The target is holo-[acyl-carrier-protein] synthase from Leptospiraceae.

Its sequence is: MKIRVGNDLIENSRISEVYTKFGKKFLEKVFTEIEIDYCLGKKDPIPHLAARFCCKEAFIKAIDLPDGVALDFREIELTGNHFGKKYIKLTGKADFYFREQGFEEITVSITHTENYANAVILLYGKES

The starting binder, a nanobody, is: QVQLQESGGGLVQPGGSLRLSCAASGSISGFFIMGWYRQAPGKQRELVAAILRIGVTSYADSVKGRFTISRDNAKNTVYLQMNSLKPEDTAVYYCTAGTLATSPKYWGQGTQVTVSS

In silico complex, binder last:
């Protein structure tokens, strides 16, 4: 059994500062349309955006990319609804490296408070 | 440990141009945010420009249209092209870098830019 873990924690205020400074281009370059629509539908979008940012960073920490390889953050999408199961949808290079390294399953857990957001990702696979 | 090394400062006449460079070295690959601050004598340090790894930029109002920030992610290097320089741009310019959670965490030693006749 091959298992990798990634974890990321961020202050929600850091997301709000970057969003204020860089505007909607920040959102569009980091988040998918599905993620943006979900988060901006909330009374306070910032903790939800921060949690999704944490998902992307947690995946990158878990996947151990080759030198010089950078992923488009939008290739790592948190999807599902807040009443149901959350899961990570991978596309592009993110999906390629996930499968190339022999991973088969991905599990995610997110949480946020007024001040912080956190994501944990586990990657599972068989030894190649 | 991370080290930031600025270069490209100097003396220039009003209306002139300078290009600042800042290379990051050390054990950390890539920074999510890099940028430039400046501090004139007797004034507080102020943000001049910032750039995300994803290429999105932000500028202080006083430099919009005159300054351009860019970065080369492969070299961990950030640049500031300064055009149409004015005497009020005279300051020590500091390179910065960090993650989203920690920026600005690392600071260069500063490079002097002087705009004078």
């Amino acid at each position: 059994m091959k298992i990798r873990v990634g974890n990321d924690l961020i202050e929600n205020s850091r997301i709000s500062e970057v969003y204020t400074k860089f505007g909607k281009k920040f959102l569009e370059k980091v988040f998918t349309e599905i993620e943006i629509d979900y988060c901006l539908g909330k009374k306070d979008p910032i903790p939800h955006l921060a949690a999704r940012f944490c998902c992307k960073e947690a995946f990158i920490k878990a996947i151990d990319l080759p030198d010089g390889v950078a992923l488009d953050f939008r290739e790592i999408e948190l999807t599902g609804n807040h009443f149901g199961k959350k899961y990570i949808k991978l596309t592009g290079k993110a999906d390629f490296y996930f499968r190339e390294q022999g991973f088969e399953e991905i599990t995610v857990s997110i949480t946020h408070t007024e001040n912080y957001a956190n994501a944990v990702i586990l990657l599972y696979g068989k030894e190649s | 440990q991370v080290q930031l090394q600025e270069s490209g400062g100097g003396l220039v006449q009003p209306g002139g141009s300078l290009r600042l460079s800042c290379a990051a070295s050390g054990s950390i690959s890539g920074f999510f945010i890099m940028g430039w601050y400046r501090q004139a004598p007797g004034k507080q340090r102020e943000l001049v420009a910032a750039i995300l790894r994803i290429g999105v930029t932000s500028y202080a109002d006083s430099v919009k249209g005159r300054f351009t920030i860019s970065r080369d992610n492969a070299k961990n290097t950030v640049y500031l092209q300064m055009n149409s320089l004015k005497p009020e741009d005279t300051a020590v310019y500091y390179c910065t870098a960090g993650t989203l959670a920690t920026s600005p965490k690392y600071w260069g030693q500063g490079t002097q830019v002087t705009v004078s006749s």

All the structures and binding effects here are computed, and only experiments could confirm them.

We begin by changing the binder's isoleucine 54 to aspartate, in CDR2, numbering sequentially along each chain. This variant is predicted to bind more weakly than the starting design. Ile54 rests against the target's Lys29, so a negative charge might seem attractive, yet with aspartate the binder cannot be placed reliably. The contact probably relies on the hydrocarbon part of the lysine, and we keep isoleucine.

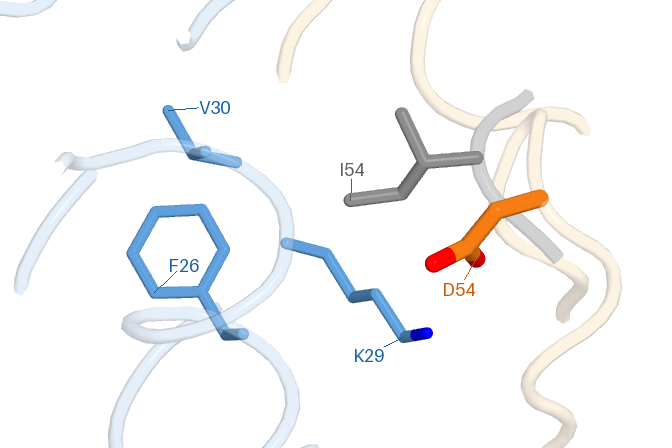
Isoleucine 54 to aspartate, with the old side chain in gray, the new one in orange, and the target's Phe26, Lys29 and Val30 in blue. Each close-up shows one of several predicted models, with close polar atoms joined by dashes; the text counts only contacts that most of the models share.

In CDR3, changing leucine 100 to valine leaves predicted affinity about the same. Leucine lies against the target's Ile10, Ile15, Val18 and Phe53, with a backbone hydrogen bond to Arg14. Valine loses Ile15 and that bond, but keeps the others and leans on Arg14. A slightly shorter hydrophobic side chain seems adequate, though with no gain, leucine stays.

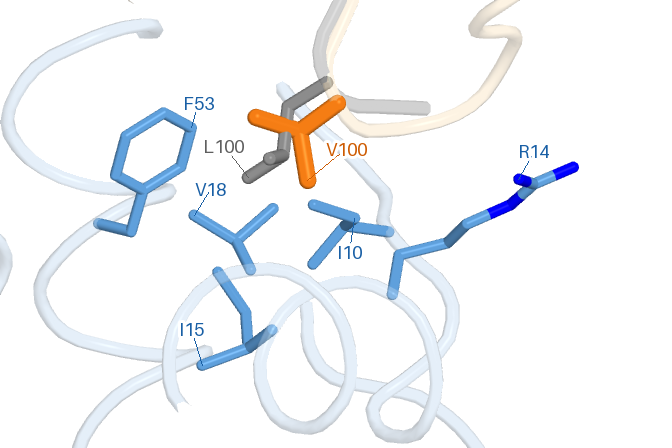
Leucine 100 to valine, among the target's Ile10, Arg14, Ile15, Val18 and Phe53.

Changing isoleucine 51 to glycine, in CDR2, is predicted to be harmless but no help. Ile51 only grazes the target's Phe22, and glycine makes no lasting contact. The backbone hydrogen bond from the binder's Leu100 to the target's Arg14 also disappears. This side chain apparently offers the interface little, and the starting design stands.

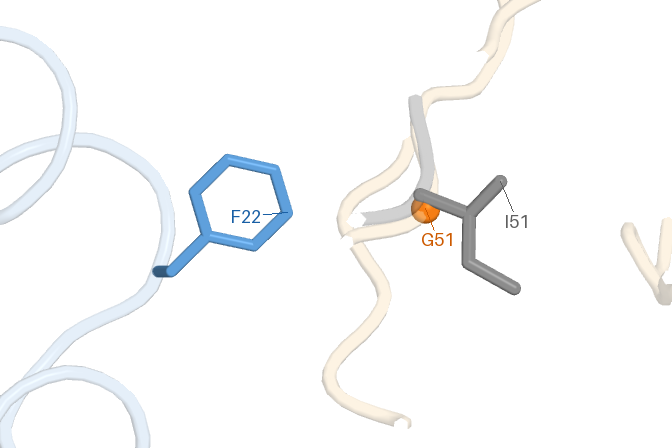
Isoleucine 51 to glycine, near the target's Phe22.

Next door, we change leucine 52 to aspartate, and predicted affinity decreases sharply. Leucine sits against the target's Phe22 and Phe26, whereas the variant has no convincing bound arrangement. The likely cost is stripping water from a charged group to put it beside nonpolar rings. We keep leucine.

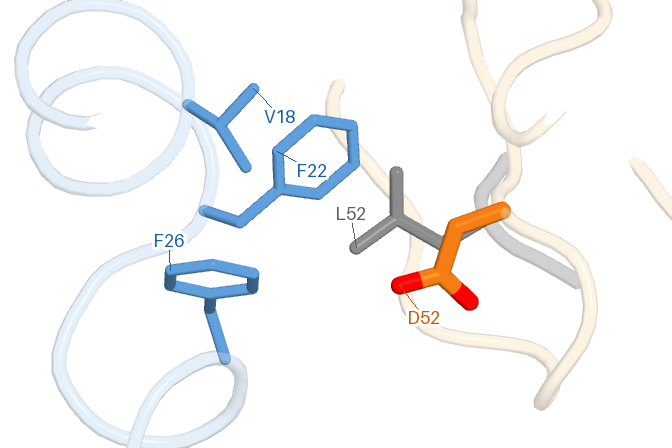
Leucine 52 to aspartate, overlaid on the earlier pose, with the target's Val18, Phe22 and Phe26.

Now two changes come together: serine 58 to tyrosine in CDR2, and serine 103 to histidine in CDR3. The variant is predicted to bind much more tightly. Tyr58 gives up serine's hydrogen bond to the backbone of the target's Lys21 but still contacts Lys21 and Phe22, while His103 preserves the backbone hydrogen bond to Arg14. Elsewhere, the binder's Arg53 gains the target's Phe73, and its Leu100 trades a hydrogen bond to Arg14 for packing against the target's Arg14 and Phe26.

Tyrosine's broad ring may cover its neighbors better than serine can, but we cannot credit either change alone. Both go forward in the best design so far.

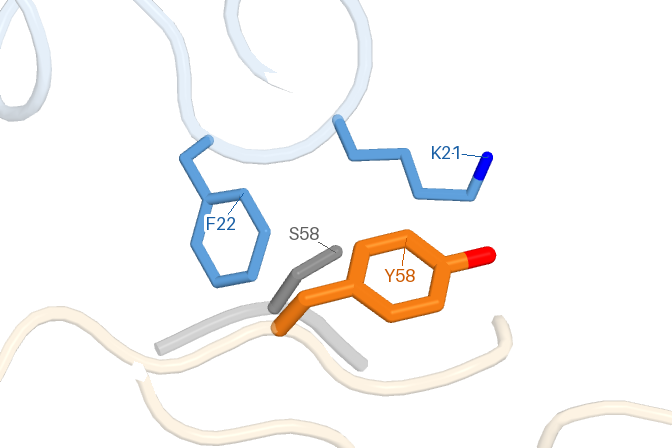
Serine 58 to tyrosine, beside the target's Lys21 and Phe22.

On that background, changing leucine 52 to phenylalanine is computed to be strongly unfavorable. Leucine here contacts the target's Val18 and Phe22, and with phenylalanine the binder's placement becomes uncertain. Taken with the aspartate result, this suggests that the site selects for shape as well as nonpolar character.

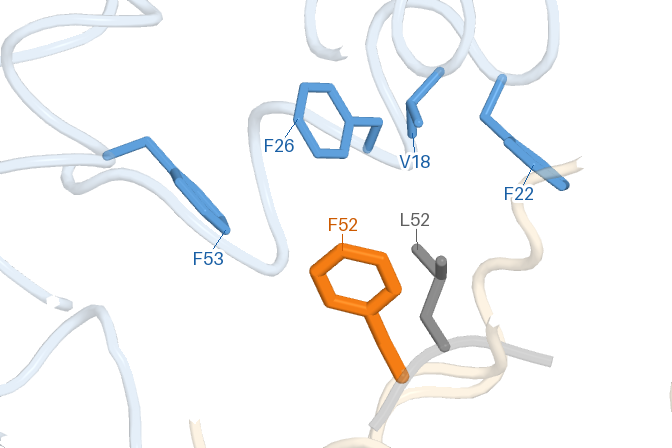
Leucine 52 to phenylalanine, with the target's Val18, Phe22, Phe26 and Phe53.

When we change leucine 100 to alanine, the predicted effect is strongly negative. Leucine now reaches the target's Ile10, Arg14, Ile15, Val18, Phe26 and Phe53, while alanine yields no dependable model of the complex. Valine was tolerated earlier, but a lone methyl group probably leaves too much of this patch uncovered.

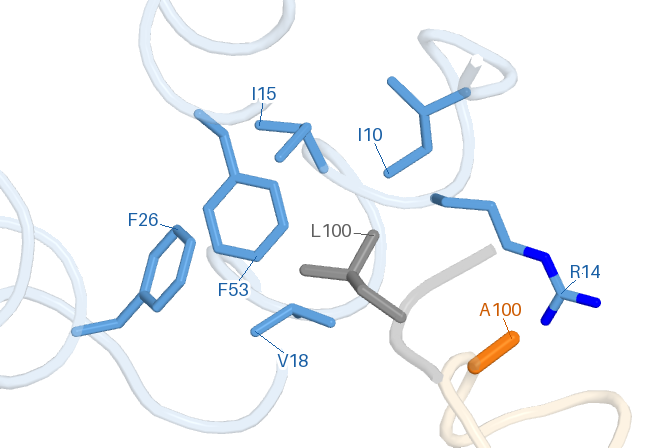
Leucine 100 to alanine, overlaid on the earlier pose, with target residues including Ile10, Val18 and Phe53.

Back in CDR2, we change the binder's arginine 53 to glutamine, and predicted affinity increases. Arginine forms a salt bridge with the target's Glu57 and lies against Phe73, whereas glutamine merely brushes Ala70. These contacts do not explain the gain, although in general a salt bridge need not repay the cost of taking its charges out of water. Gln53 joins the best design so far.

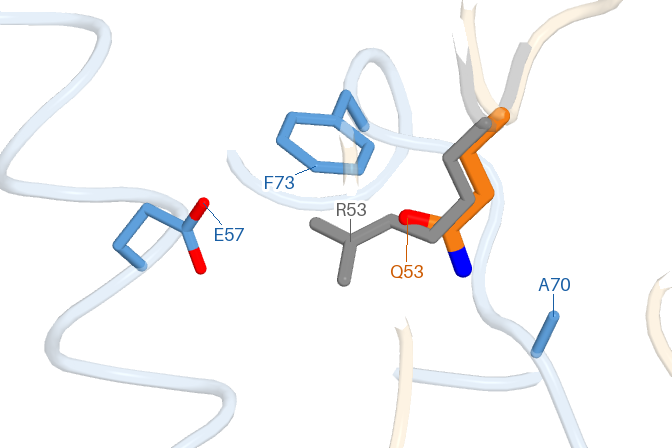
Arginine 53 to glutamine, near the target's Glu57, Ala70 and Phe73.

Changing glycine 98 to serine, in CDR3, is predicted to be very harmful. Glycine has no stable contact with the target, and serine only skims its Arg14. The binder's Leu52 gains the target's Val18, but in CDR3, Leu100 loses the target's Ile15 and Phe26, and Ala101 loses Ile10. Glycine may permit a loop shape that seats those neighbors, and it stays.

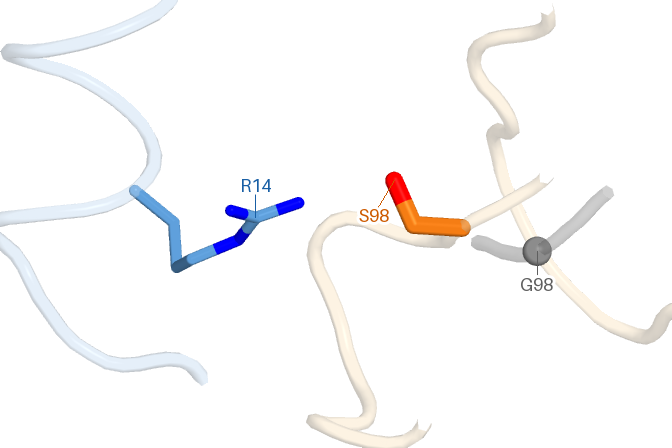
Glycine 98 to serine, with the target's Arg14.

We next change isoleucine 54 to valine, which is computed to be favorable. Valine keeps the contact with the target's Lys29 and adds Val30, while the binder's Leu52 picks up the target's Val18. Unlike aspartate, valine preserves the nonpolar surface, and its smaller size may let CDR2 settle closer. This becomes the best design so far.

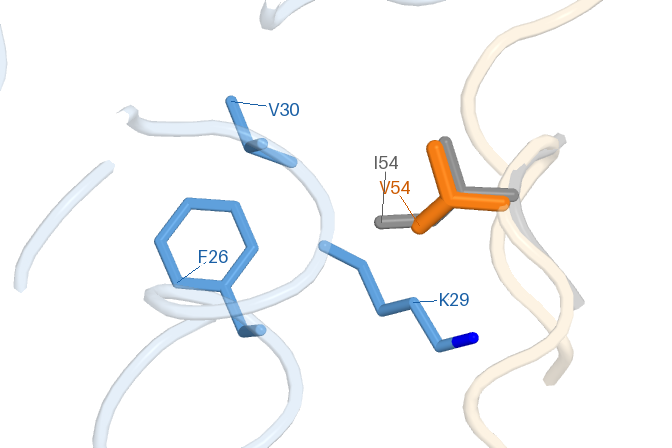
Isoleucine 54 to valine, beside the target's Phe26, Lys29 and Val30.

The next variant pairs phenylalanine 32 to serine, in CDR1, with alanine 101 to tryptophan, in CDR3. It is predicted to bind far more weakly. Phe32 nestles among the target's Phe26, Val30, Phe53 and Phe73, and Ala101 touches the target's Ile10 and makes a backbone hydrogen bond to Arg14. With both replaced, no trustworthy binding geometry emerges. Lost aromatic packing, crowding by tryptophan, or both could be responsible, and neither change is kept.

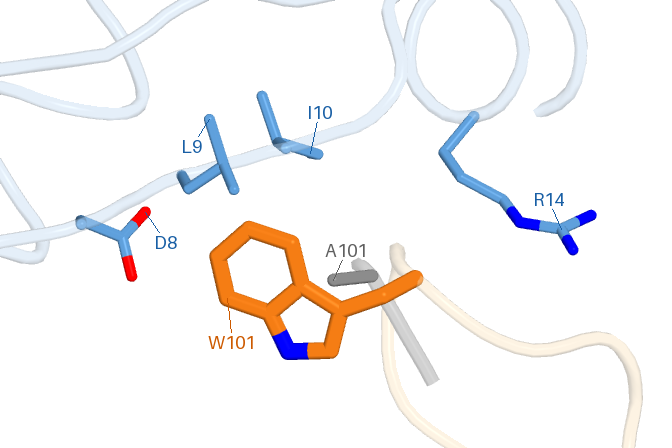
Alanine 101 to tryptophan, with the target's Asp8, Leu9, Ile10 and Arg14.

Changing only alanine 101 to leucine also has a strongly negative predicted effect. The binder shifts, so that residue 101 meets the target's Lys21 and Phe22 instead of Ile10 and Arg14. The binder's Thr102 gains a hydrogen bond to the target's Glu17, but its Leu47, Ala50 and Val54 lose the target's Lys21, Phe22 and Val30, respectively. Leucine seems too large for the space alanine occupies.

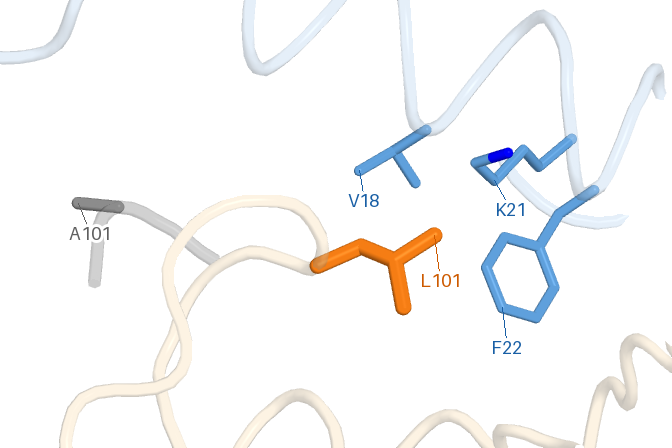
Alanine 101 to leucine, with the old binder overlaid on the new pose beside the target's Val18, Lys21 and Phe22.

What about alanine 101 to serine, together with histidine 103 to serine? Predicted affinity decreases greatly. Ser101 lies against the target's Arg14 without alanine's contact to Ile10, and Ser103 hardly reaches Arg14. Both positions lose their backbone hydrogen bonds to that arginine, and the binder's Leu100 loses the target's Phe26. Side chain changes can evidently disturb backbone contacts, though we cannot divide the blame between them.

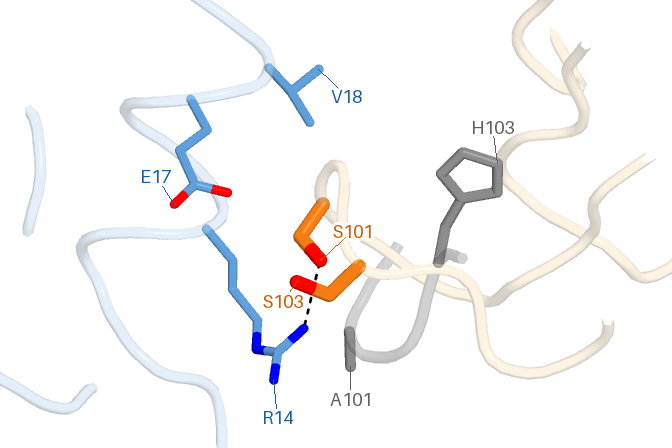
Alanine 101 to serine and histidine 103 to serine, with the old binder overlaid on the new pose beside the target's Arg14, Glu17 and Val18.

In CDR2, changing glutamine 53 to leucine and threonine 57 to aspartate is computed to be roughly neutral. Before and after, position 53 just grazes the target's Ala70 and Phe73, and position 57 its Phe22. The binder's Ala50 loses its contact with that same Phe22. Both changed positions appear peripheral, and the best design so far is unchanged.

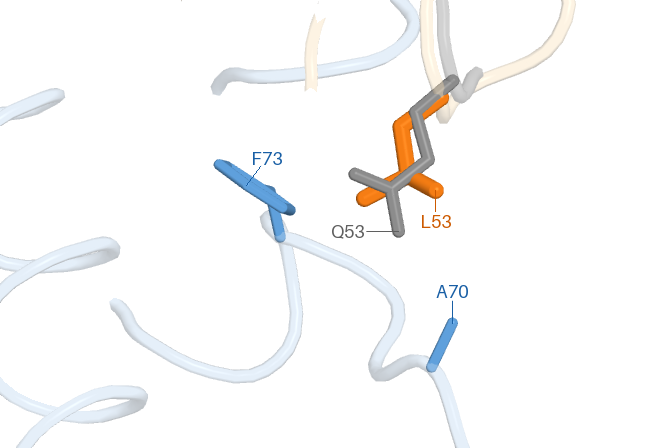
Glutamine 53 to leucine, near the target's Ala70 and Phe73.

In the same loop, changing valine 56 to arginine is predicted to be severely harmful. Valine fits against the target's Phe22, Lys25 and Lys29, but with arginine the model cannot settle on a placement. A long, positive side chain probably suffers from crowding, repulsion by the lysines, or both.

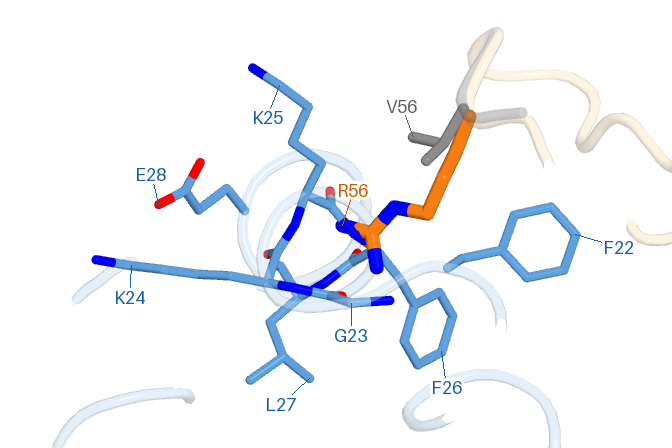
Valine 56 to arginine, overlaid on the earlier pose, with the target's Phe22 through Glu28.

With phenylalanine 32 to tryptophan and leucine 52 to tyrosine, the binder is predicted to bind much more weakly. Trp32 holds none of phenylalanine's contacts with the target's Phe26, Val30, Phe53 and Phe73, and Tyr52 keeps the target's Val18 and Phe22 but loses Phe26. The binder's Leu47, Ala50 and Val54 also lose contacts, although Leu100 gains the target's Ile10. The larger rings may prop the surfaces apart, but their separate effects are unknown.

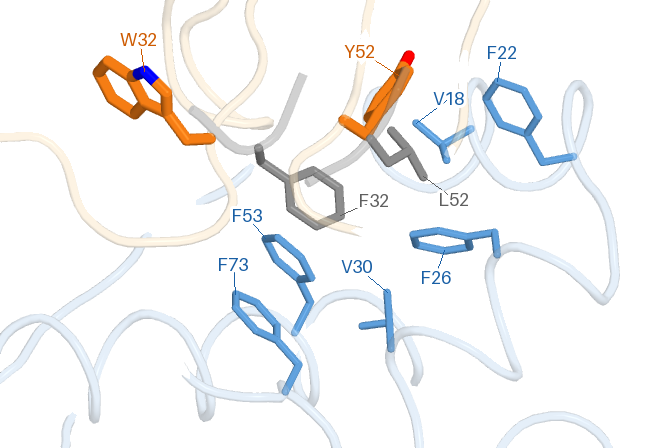
Phenylalanine 32 to tryptophan and leucine 52 to tyrosine, with target residues including Phe22, Phe26, Phe53 and Phe73.

The best design overall carries arginine 53 to glutamine, isoleucine 54 to valine, serine 58 to tyrosine and serine 103 to histidine. It is predicted to bind much more tightly than the starting nanobody, with a confidently modelled interface.

Its sequence is: QVQLQESGGGLVQPGGSLRLSCAASGSISGFFIMGWYRQAPGKQRELVAAILQVGVTYYADSVKGRFTISRDNAKNTVYLQMNSLKPEDTAVYYCTAGTLATHPKYWGQGTQVTVSS

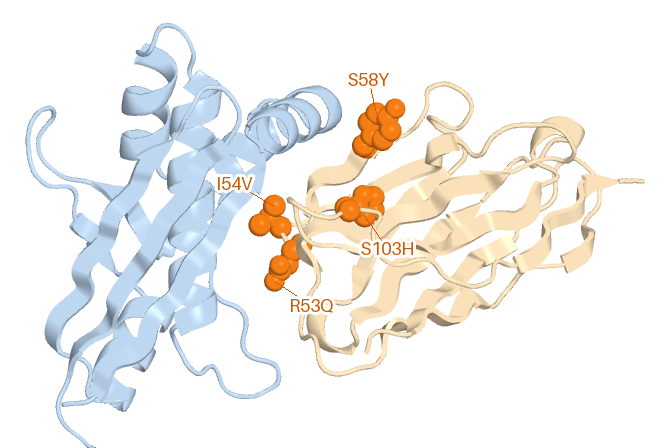
The whole final complex, with the target in pale blue, the binder in pale orange, and side chains that differ from the start as orange spheres.

So what does this target want? The predictions favor closely fitted nonpolar side chains over its phenylalanine-rich helical surface. On the binder, that means phenylalanine at 32, leucine at 52, and leucine at 100, where valine was tolerated in the starting design. Compact valines at 54 and 56 suit the surface around the target's Lys25 and Lys29. Tyrosine at 58 and histidine at 103 are favored as a pair, and the small Gly98 and Ala101 appear to keep CDR3 seated, with backbone hydrogen bonds to the target's Arg14. At the binder's peripheral position 53, glutamine is preferred to arginine despite the lost salt bridge.

The predictions argue against aspartate at 52 or 54, arginine at 56, an aromatic ring at 52, extra bulk at 98 or 101, and trimming 100 to alanine. Across the core of this interface, they favor hydrophobic side chains that match the space available.